Shaping a minibinder for an Ancylostoma WD repeat protein

The target, a WD domain, G-beta repeat protein from Ancylostoma: MYCEFIDDKLLASSSNGFNGYGCEISIWDIRTRKLLRELRGHEGSVPCVAGLTQQVTLKKLLMSVSMDRSIRIWNIEDGGTLLLQRFSAIPE

The starting 90-residue minibinder: SDKKMLKFLIYIFKIYIKQFKKNGDEIILELMIKMVYKFLKKVAKKHKKNKKVKKYFKEYEKLYKSPDLKETKDDMLKTFKKFYKAVKKD

Predicted structure:
Amino acid sequence: MYCEFIDDKLLASSSNGFNGYGCEISIWDIRTRKLLRELRGHEGSVPCVAGLTQQVTLKKLLMSVSMDRSIRIWNIEDGGTLLLQRFSAIPE
Amino acid sequence: SDKKMLKFLIYIFKIYIKQFKKNGDEIILELMIKMVYKFLKKVAKKHKKNKKVKKYFKEYEKLYKSPDLKETKDDMLKTFKKFYKAVKKD
């Protein structure tokens, strides 16, 4: 399992998915410890994520990489995917 | 495995450096650099006895804490590749 503080209010977590299970990213309210949303779309485990709050827009972004050979950037507040890049071949 | 993910992240890092040079989009590159830092830290903990892995992680960390992406991005990629080679041989 991996955890990343996005800011003083939000925590993102991911688990080591197994055979397509546990591939979602969970967004938690730090103060209340409640699950706010799940970011669904990855089809493989998500070993790392990184969060960023944009300075001007204050938009909260999350980048995630998955063993499904994709990268996603998410809007944390609405759960939407802002960028999806799939890579069909990884150099050996 | 960590080796496959490191190789994948190096490939993606190269793409986002090129994208930054074309359009100046710091946000995606900043996210990538931060994600790589956290992943390298996790991997380095698994290779505590390997002096080269430790050395290149600390070098990446020093660059990561530097204030200027424009100046450091290519050196970070070079250091990341050295880290990968050290892990691959361990």
């Amino acid at each position: 399992m991996y955890c990343e503080f996005i800011d003083d209010k939000l925590l993102a977590s991911s688990s080591n998915g197994f055979n397509g299970y546990g591939c979602e990213i969970s967004i938690w309210d730090i103060r209340t410890r409640k699950l706010l949303r799940e970011l669904r779309g990855h089809e493989g485990s998500v070993p790392c994520v990184a969060g960023l709050t944009q300075q001007v827009t204050l938009k909260k972004l999350l980048m995630s990489v998955s063993m499904d050979r994709s990268i996603r950037i998410w809007n944390i507040e609405d759960g939407g995917t802002l960028l999806l890049q799939r890579f069909s071949a990884i150099p050996e | 495995s960590d080796k496959k993910m490191l190789k994948f992240l190096i490939y993606i890092f190269k793409i986002y450096i090129k994208q930054f040079k074309k359009n100046g989009d710091e946000i995606i590159l900043e996210l990538m650099i931060k994600m790589v830092y956290k992943f390298l830290k996790k991997v380095a903990k698994k290779h505590k006895k390997n002096k080269k892995v430790k050395k290149y992680f600390k070098e990446y960390e020093k660059l990561y804490k530097s204030p200027d992406l424009k100046e450091t991005k290519d050196d970070m990629l070079k250091t990341f590749k050295k880290f990968y080679k050290a892990v691959k041989k361990d």

The site consists mostly of beta strands. Binder helix 1 lies over the target's Val65, Ile71 and Phe87, while helix 2 crosses the target's Cys48 to Leu52 and Met63 and reaches its Glu4. All structures and binding effects here come from prediction, not from experiment. Each variant is compared with the parent sequence, the best design up to that point.

1. What happens with alanine in place of Met5, glutamate in place of Met35 and isoleucine in place of Lys42? Predicted binding is far weaker, and no reliable complex emerges. In the parent sequence, both methionines touch target Val65, and Lys42 hydrogen-bonds to the backbone of target Pro47. Burying a charge at position 35 is a plausible cost, though the swaps cannot be separated.

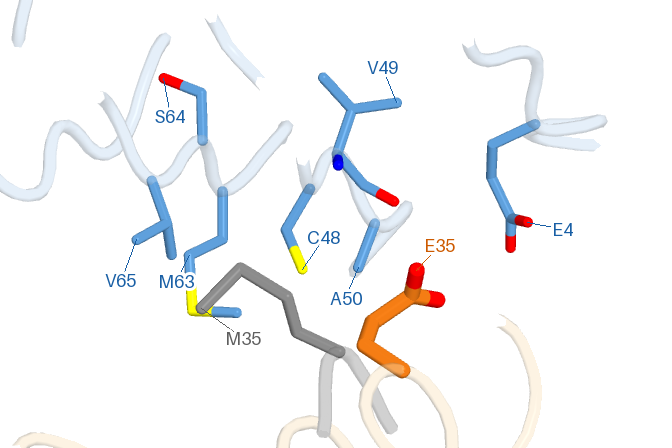
Glutamate in place of Met35 near target Cys48, Ala50, Met63 and Val65, with the old side chain gray, the new one orange and target residues blue. Here and below, any dashes link polar atoms that lie close in one sampled model; the text follows the consensus of the predictions, so the two can differ.

2. How does valine in place of Met35 fare? It is expected to enhance affinity, and this variant becomes the parent sequence. Valine keeps target Val49, Ala50 and Met63 but gives up Cys48, Ser64 and Val65, while binder Met5 picks up target Cys48. A compact hydrophobic group may sit more comfortably against these strands than a long, flexible one.

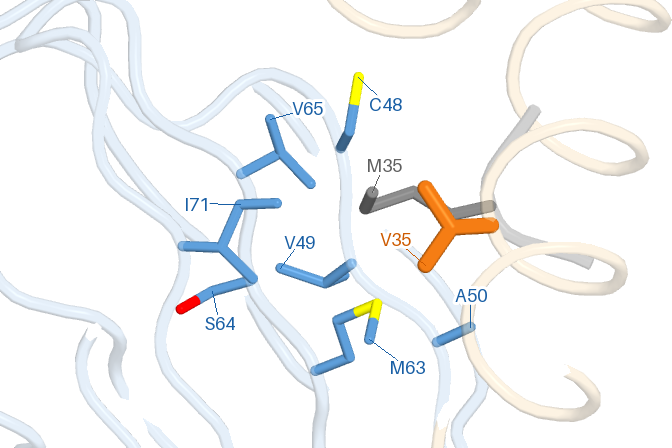
Valine in place of Met35, with target Val49, Ala50 and Met63.

3. What about proline in place of Met5, glycine in place of Phe8, phenylalanine in place of Tyr16 and aspartate in place of Glu30? Together they are predicted to diminish binding sharply. Position 5 loses steady contact, position 8 only grazes target Phe87 and Ile90, position 16 loses its hydrogen bond to target Gln85, and position 30 hardly reaches target Leu52. Proline and glycine also tend to destabilize helices, so helix 1 may suffer in both shape and packing.

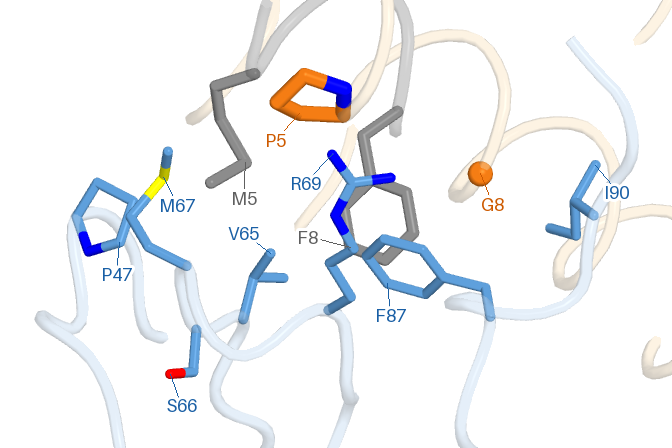
Glycine in place of Phe8 and proline in place of Met5, with target Pro47, Val65, Met67 and Phe87.

4. What comes of leucine in place of Ile15, glutamine in place of Glu30 and alanine in place of Phe39? Predicted binding is weaker. Leucine still meets target Phe87, but glutamine and alanine merely brush target Leu52 and Cys48, respectively. Binder Met5 also loses target Val65 and Met67, so thinner hydrophobic coverage may be responsible.

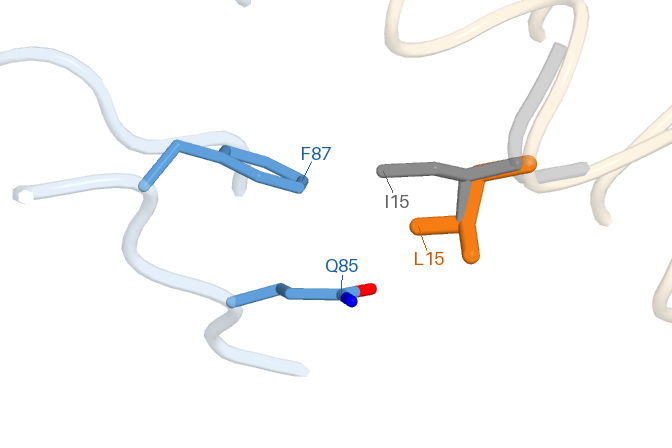
Leucine in place of Ile15, with target Gln85 and Phe87.

5. Does arginine in place of Lys7 matter? Predicted binding is essentially unchanged, and the parent sequence stays. Arginine forms a salt bridge with target Glu92 but drops lysine's contact with target Ile90 and its hydrogen bond to the Pro91 backbone, perhaps an even trade.

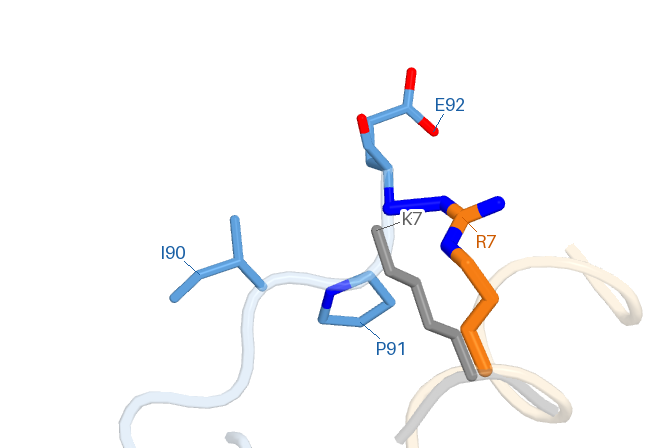
Arginine in place of Lys7, with target Ile90, Pro91 and Glu92.

6. What follows from isoleucine in place of Met5, tryptophan in place of Tyr16 and aspartate in place of Leu31? The combination is expected to reduce affinity greatly. Leu31 fills a patch formed by target Gly51, Leu52, Leu61, Met63 and Ile73, whereas aspartate reaches only Leu52 and Met63 and brings charge into oily surroundings. Isoleucine retains just target Pro47, and tryptophan loses the hydrogen bond to target Gln85, so each swap could contribute.

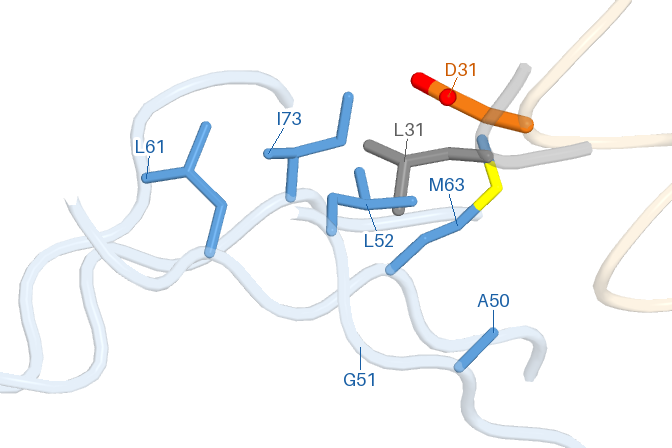
Aspartate in place of Leu31, with target Leu52, Leu61, Met63 and Ile73.

7. How do tryptophan in place of Ile12, methionine in place of Ile28 and arginine in place of Lys38 perform? They are predicted to diminish binding. Tryptophan and methionine both extend to target Met63, and arginine keeps the salt bridge to target Glu4 while adding a hydrogen bond to the Val49 backbone. However, binder Tyr16 loses target Ile71 and its bond to Gln85, and binder Leu31 loses target Leu61. The added bulk may displace its neighbors.

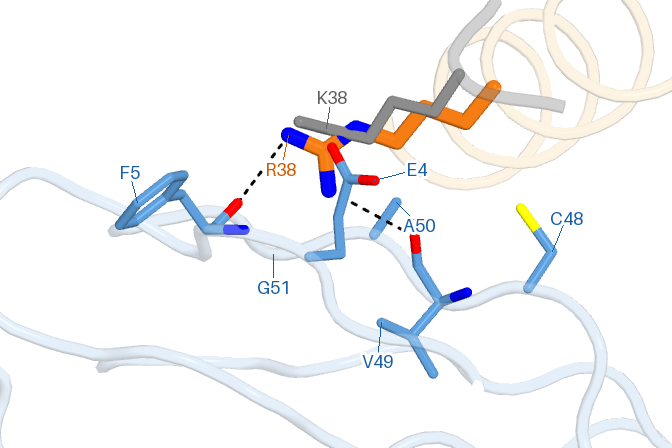
Arginine in place of Lys38, with target Glu4, Phe5, Val49 and Ala50.

8. What is the effect of arginine in place of Lys7, histidine in place of Tyr11 and asparagine in place of Lys38? Predicted binding is stronger, and all three pass into the parent sequence. Histidine preserves tyrosine's contacts with target Phe87 and Pro91. Asparagine gives up the salt bridge to target Glu4 and hydrogen-bonds to the backbone of target Val49 instead of Phe5. Arginine, here bonded to the target's Pro91 backbone, made little difference alone, which points tentatively to the other swaps.

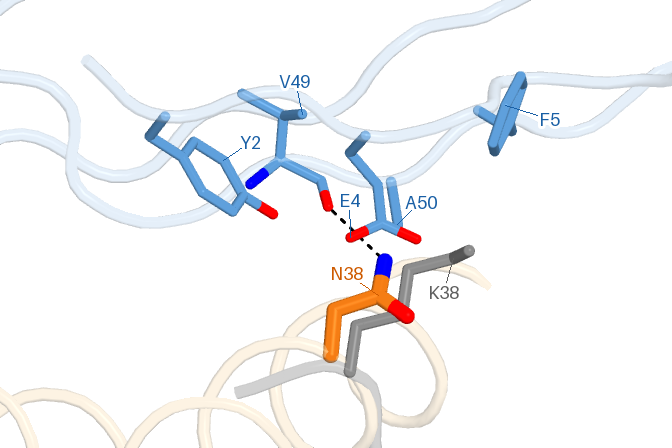
Asparagine in place of Lys38, with target Glu4, Phe5 and Val49.

9. And isoleucine in place of Phe8? This swap is expected to reduce affinity. The ring spans target Val65, Arg69, Phe87 and Ile90, while isoleucine touches only Ile90. Hydrophobicity alone seems insufficient here without phenylalanine's reach and flat face.

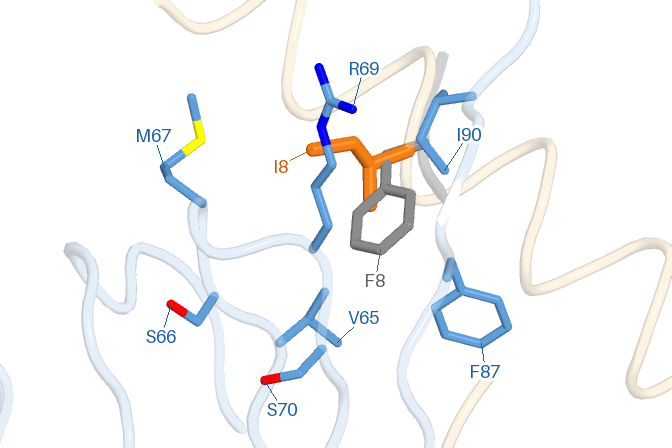
Isoleucine in place of Phe8, with target Val65, Arg69, Phe87 and Ile90.

10. What does tyrosine in place of Phe39 do? Expected affinity holds about level, so the swap is not kept. Tyrosine stays on target Cys48 and adds Pro47, while binder Met5 loses its contact with that cysteine. The hydroxyl appears tolerated.

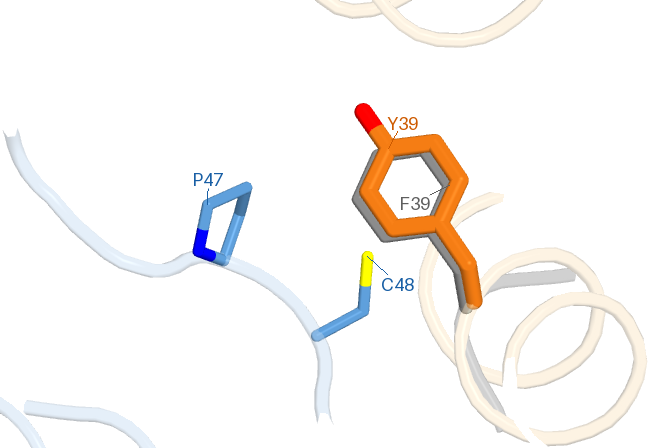
Tyrosine in place of Phe39, with target Pro47 and Cys48.

11. What results from alanine in place of Ile12, phenylalanine in place of Ile15, valine in place of Ile28 and isoleucine in place of Glu30? The set is predicted to boost binding and is carried forward. Alanine keeps target Phe87 but releases Ile71, which binder Phe8 now reaches. The new ring at position 15 covers target Gln85 as well as Phe87. Valine holds target Ile73, and isoleucine gives target Leu52 an uncharged partner. The side chains may fit together better, even though binder Tyr16 loses its hydrogen bond, but no single swap can be credited.

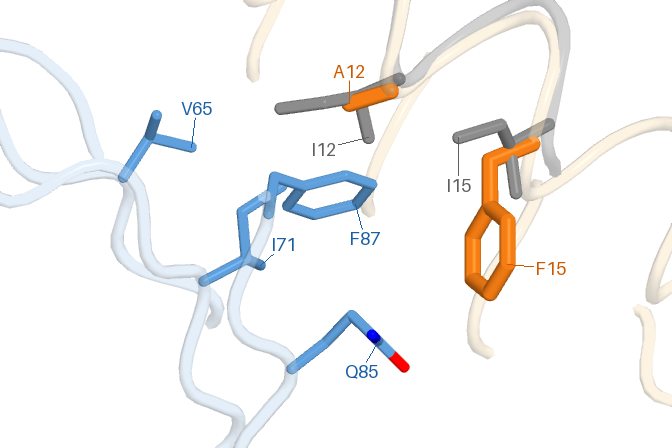
Alanine in place of Ile12 and phenylalanine in place of Ile15, with target Ile71, Gln85 and Phe87.

12. How does tyrosine in place of Phe39 behave in this parent sequence? Predicted binding again hardly moves, and phenylalanine stays. Either ring rests on target Cys48, with the hydroxyl finding no partner on the target.

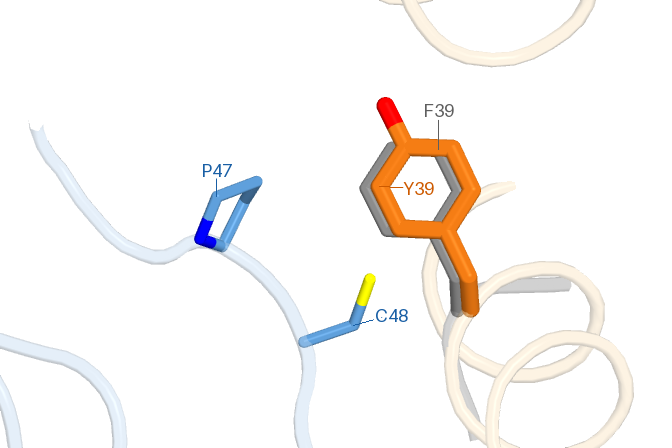
Tyrosine in place of Phe39, beside target Pro47 and Cys48.

13. What happens with isoleucine in place of Phe15, phenylalanine in place of Leu31 and arginine in place of Val35? Predicted binding is much weaker, with no dependable placement of the binder. Leu31 and Val35 both lie against target Met63 in the parent sequence, where a ring and a long charged chain may not fit. Isoleucine served at position 15 in earlier designs, making it a less likely cause.

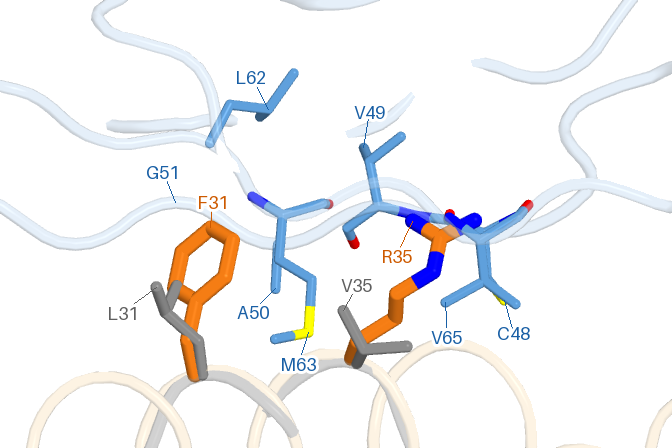
Phenylalanine in place of Leu31 and arginine in place of Val35, overlaid on the parent's pose near target Val49, Ala50 and Met63.

14. What about histidine in place of Phe8, valine in place of Ala12 and tyrosine in place of Leu31? These are expected to reduce affinity substantially. Histidine retains target Arg69 and Phe87 but loses the hydrophobic Val65, Ile71 and Ile90. Valine, like alanine, touches target Phe87. Tyrosine trades target Gly51 for Leu61, and nearby binder Ile27 and Ile30 lose their contacts, suggesting that the ring nudges helix 2.

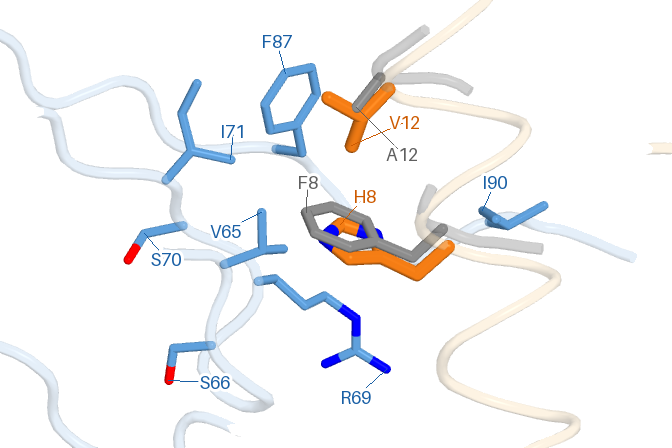
Histidine in place of Phe8 and valine in place of Ala12, with target Val65, Ile71, Phe87 and Ile90.

15. How do glutamate in place of Phe8, glycine in place of Ala12 and aspartate in place of Met32 fare? They are predicted to diminish binding severely, leaving the binder's position uncertain. The original residues cover target Phe87 and Met63, among others. Acids probably suit these nonpolar surfaces poorly, and glycine may loosen helix 1.

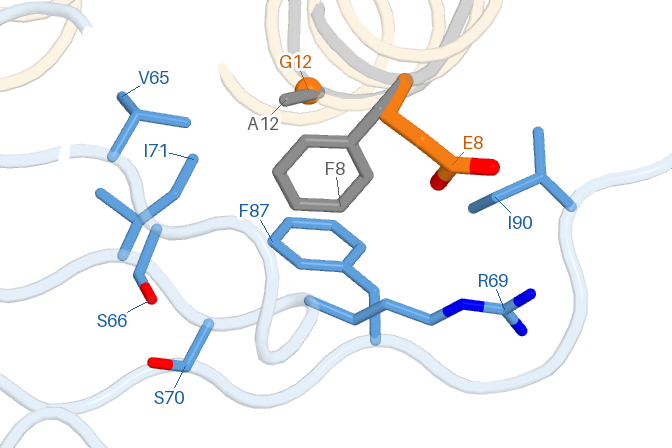
Glutamate in place of Phe8 and glycine in place of Ala12, overlaid on the parent's pose near target Val65, Ile71 and Phe87.

16. Does leucine in place of Ile27 change anything? Predicted binding is about the same, and the parent sequence stands. The contact moves from target Gln54 to Leu52 and Leu61, but binder Ile30 loses target Leu52 and binder Leu31 loses target Gly51, so gains and losses may cancel.

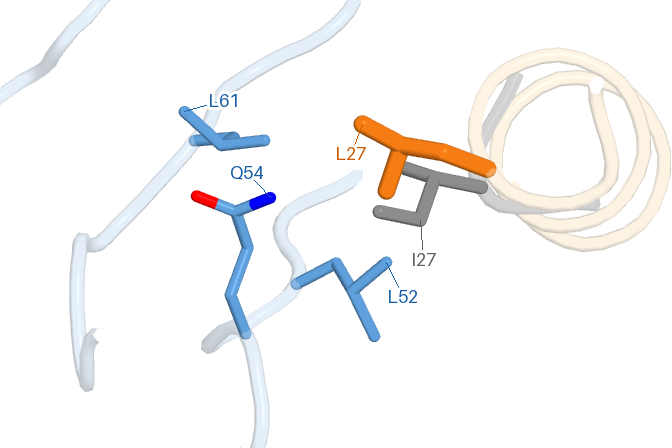
Leucine in place of Ile27, with target Leu52, Gln54 and Leu61.

The best design is variant 11, which carries the swaps of variants 2 and 8 and has far stronger predicted binding than the start: SDKKMLRFLIHAFKFYIKQFKKNGDEIVLILMIKVVYNFLKKVAKKHKKNKKVKKYFKEYEKLYKSPDLKETKDDMLKTFKKFYKAVKKD

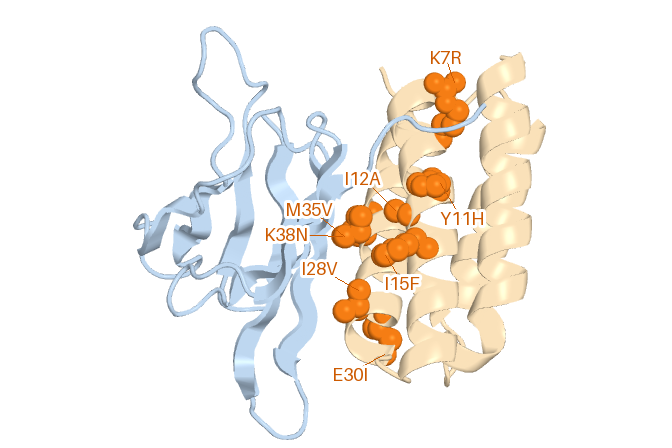
The final complex, with the target pale blue, the binder pale orange and side chains that differ from the start as orange spheres.

The predictions favor a closely fitted, largely hydrophobic face. On binder helix 1, they favor phenylalanine at position 8, spanning target Val65, Ile71 and Phe87, and methionine at 5 over target Pro47 and Met67. Small Ala12 and aromatic Phe15 do well around target Phe87, though only tested as part of a group.

On binder helix 2, the favored core is compact valine at 35, leucine at 31 and methionine at 32, all against target Met63. Val28 and Ile30 cover target Ile73 and Leu52, and either phenylalanine or tyrosine at 39 covers target Cys48. Binder Asn38 and Lys42 supply hydrogen bonds to the target backbone, and a salt bridge to target Glu4 appears dispensable.

The predictions argue against giving up Phe8 and, less directly because those swaps came in groups, against charge at binder positions 31, 32 and 35, large rings at 12 and 31, and proline or glycine in helix 1.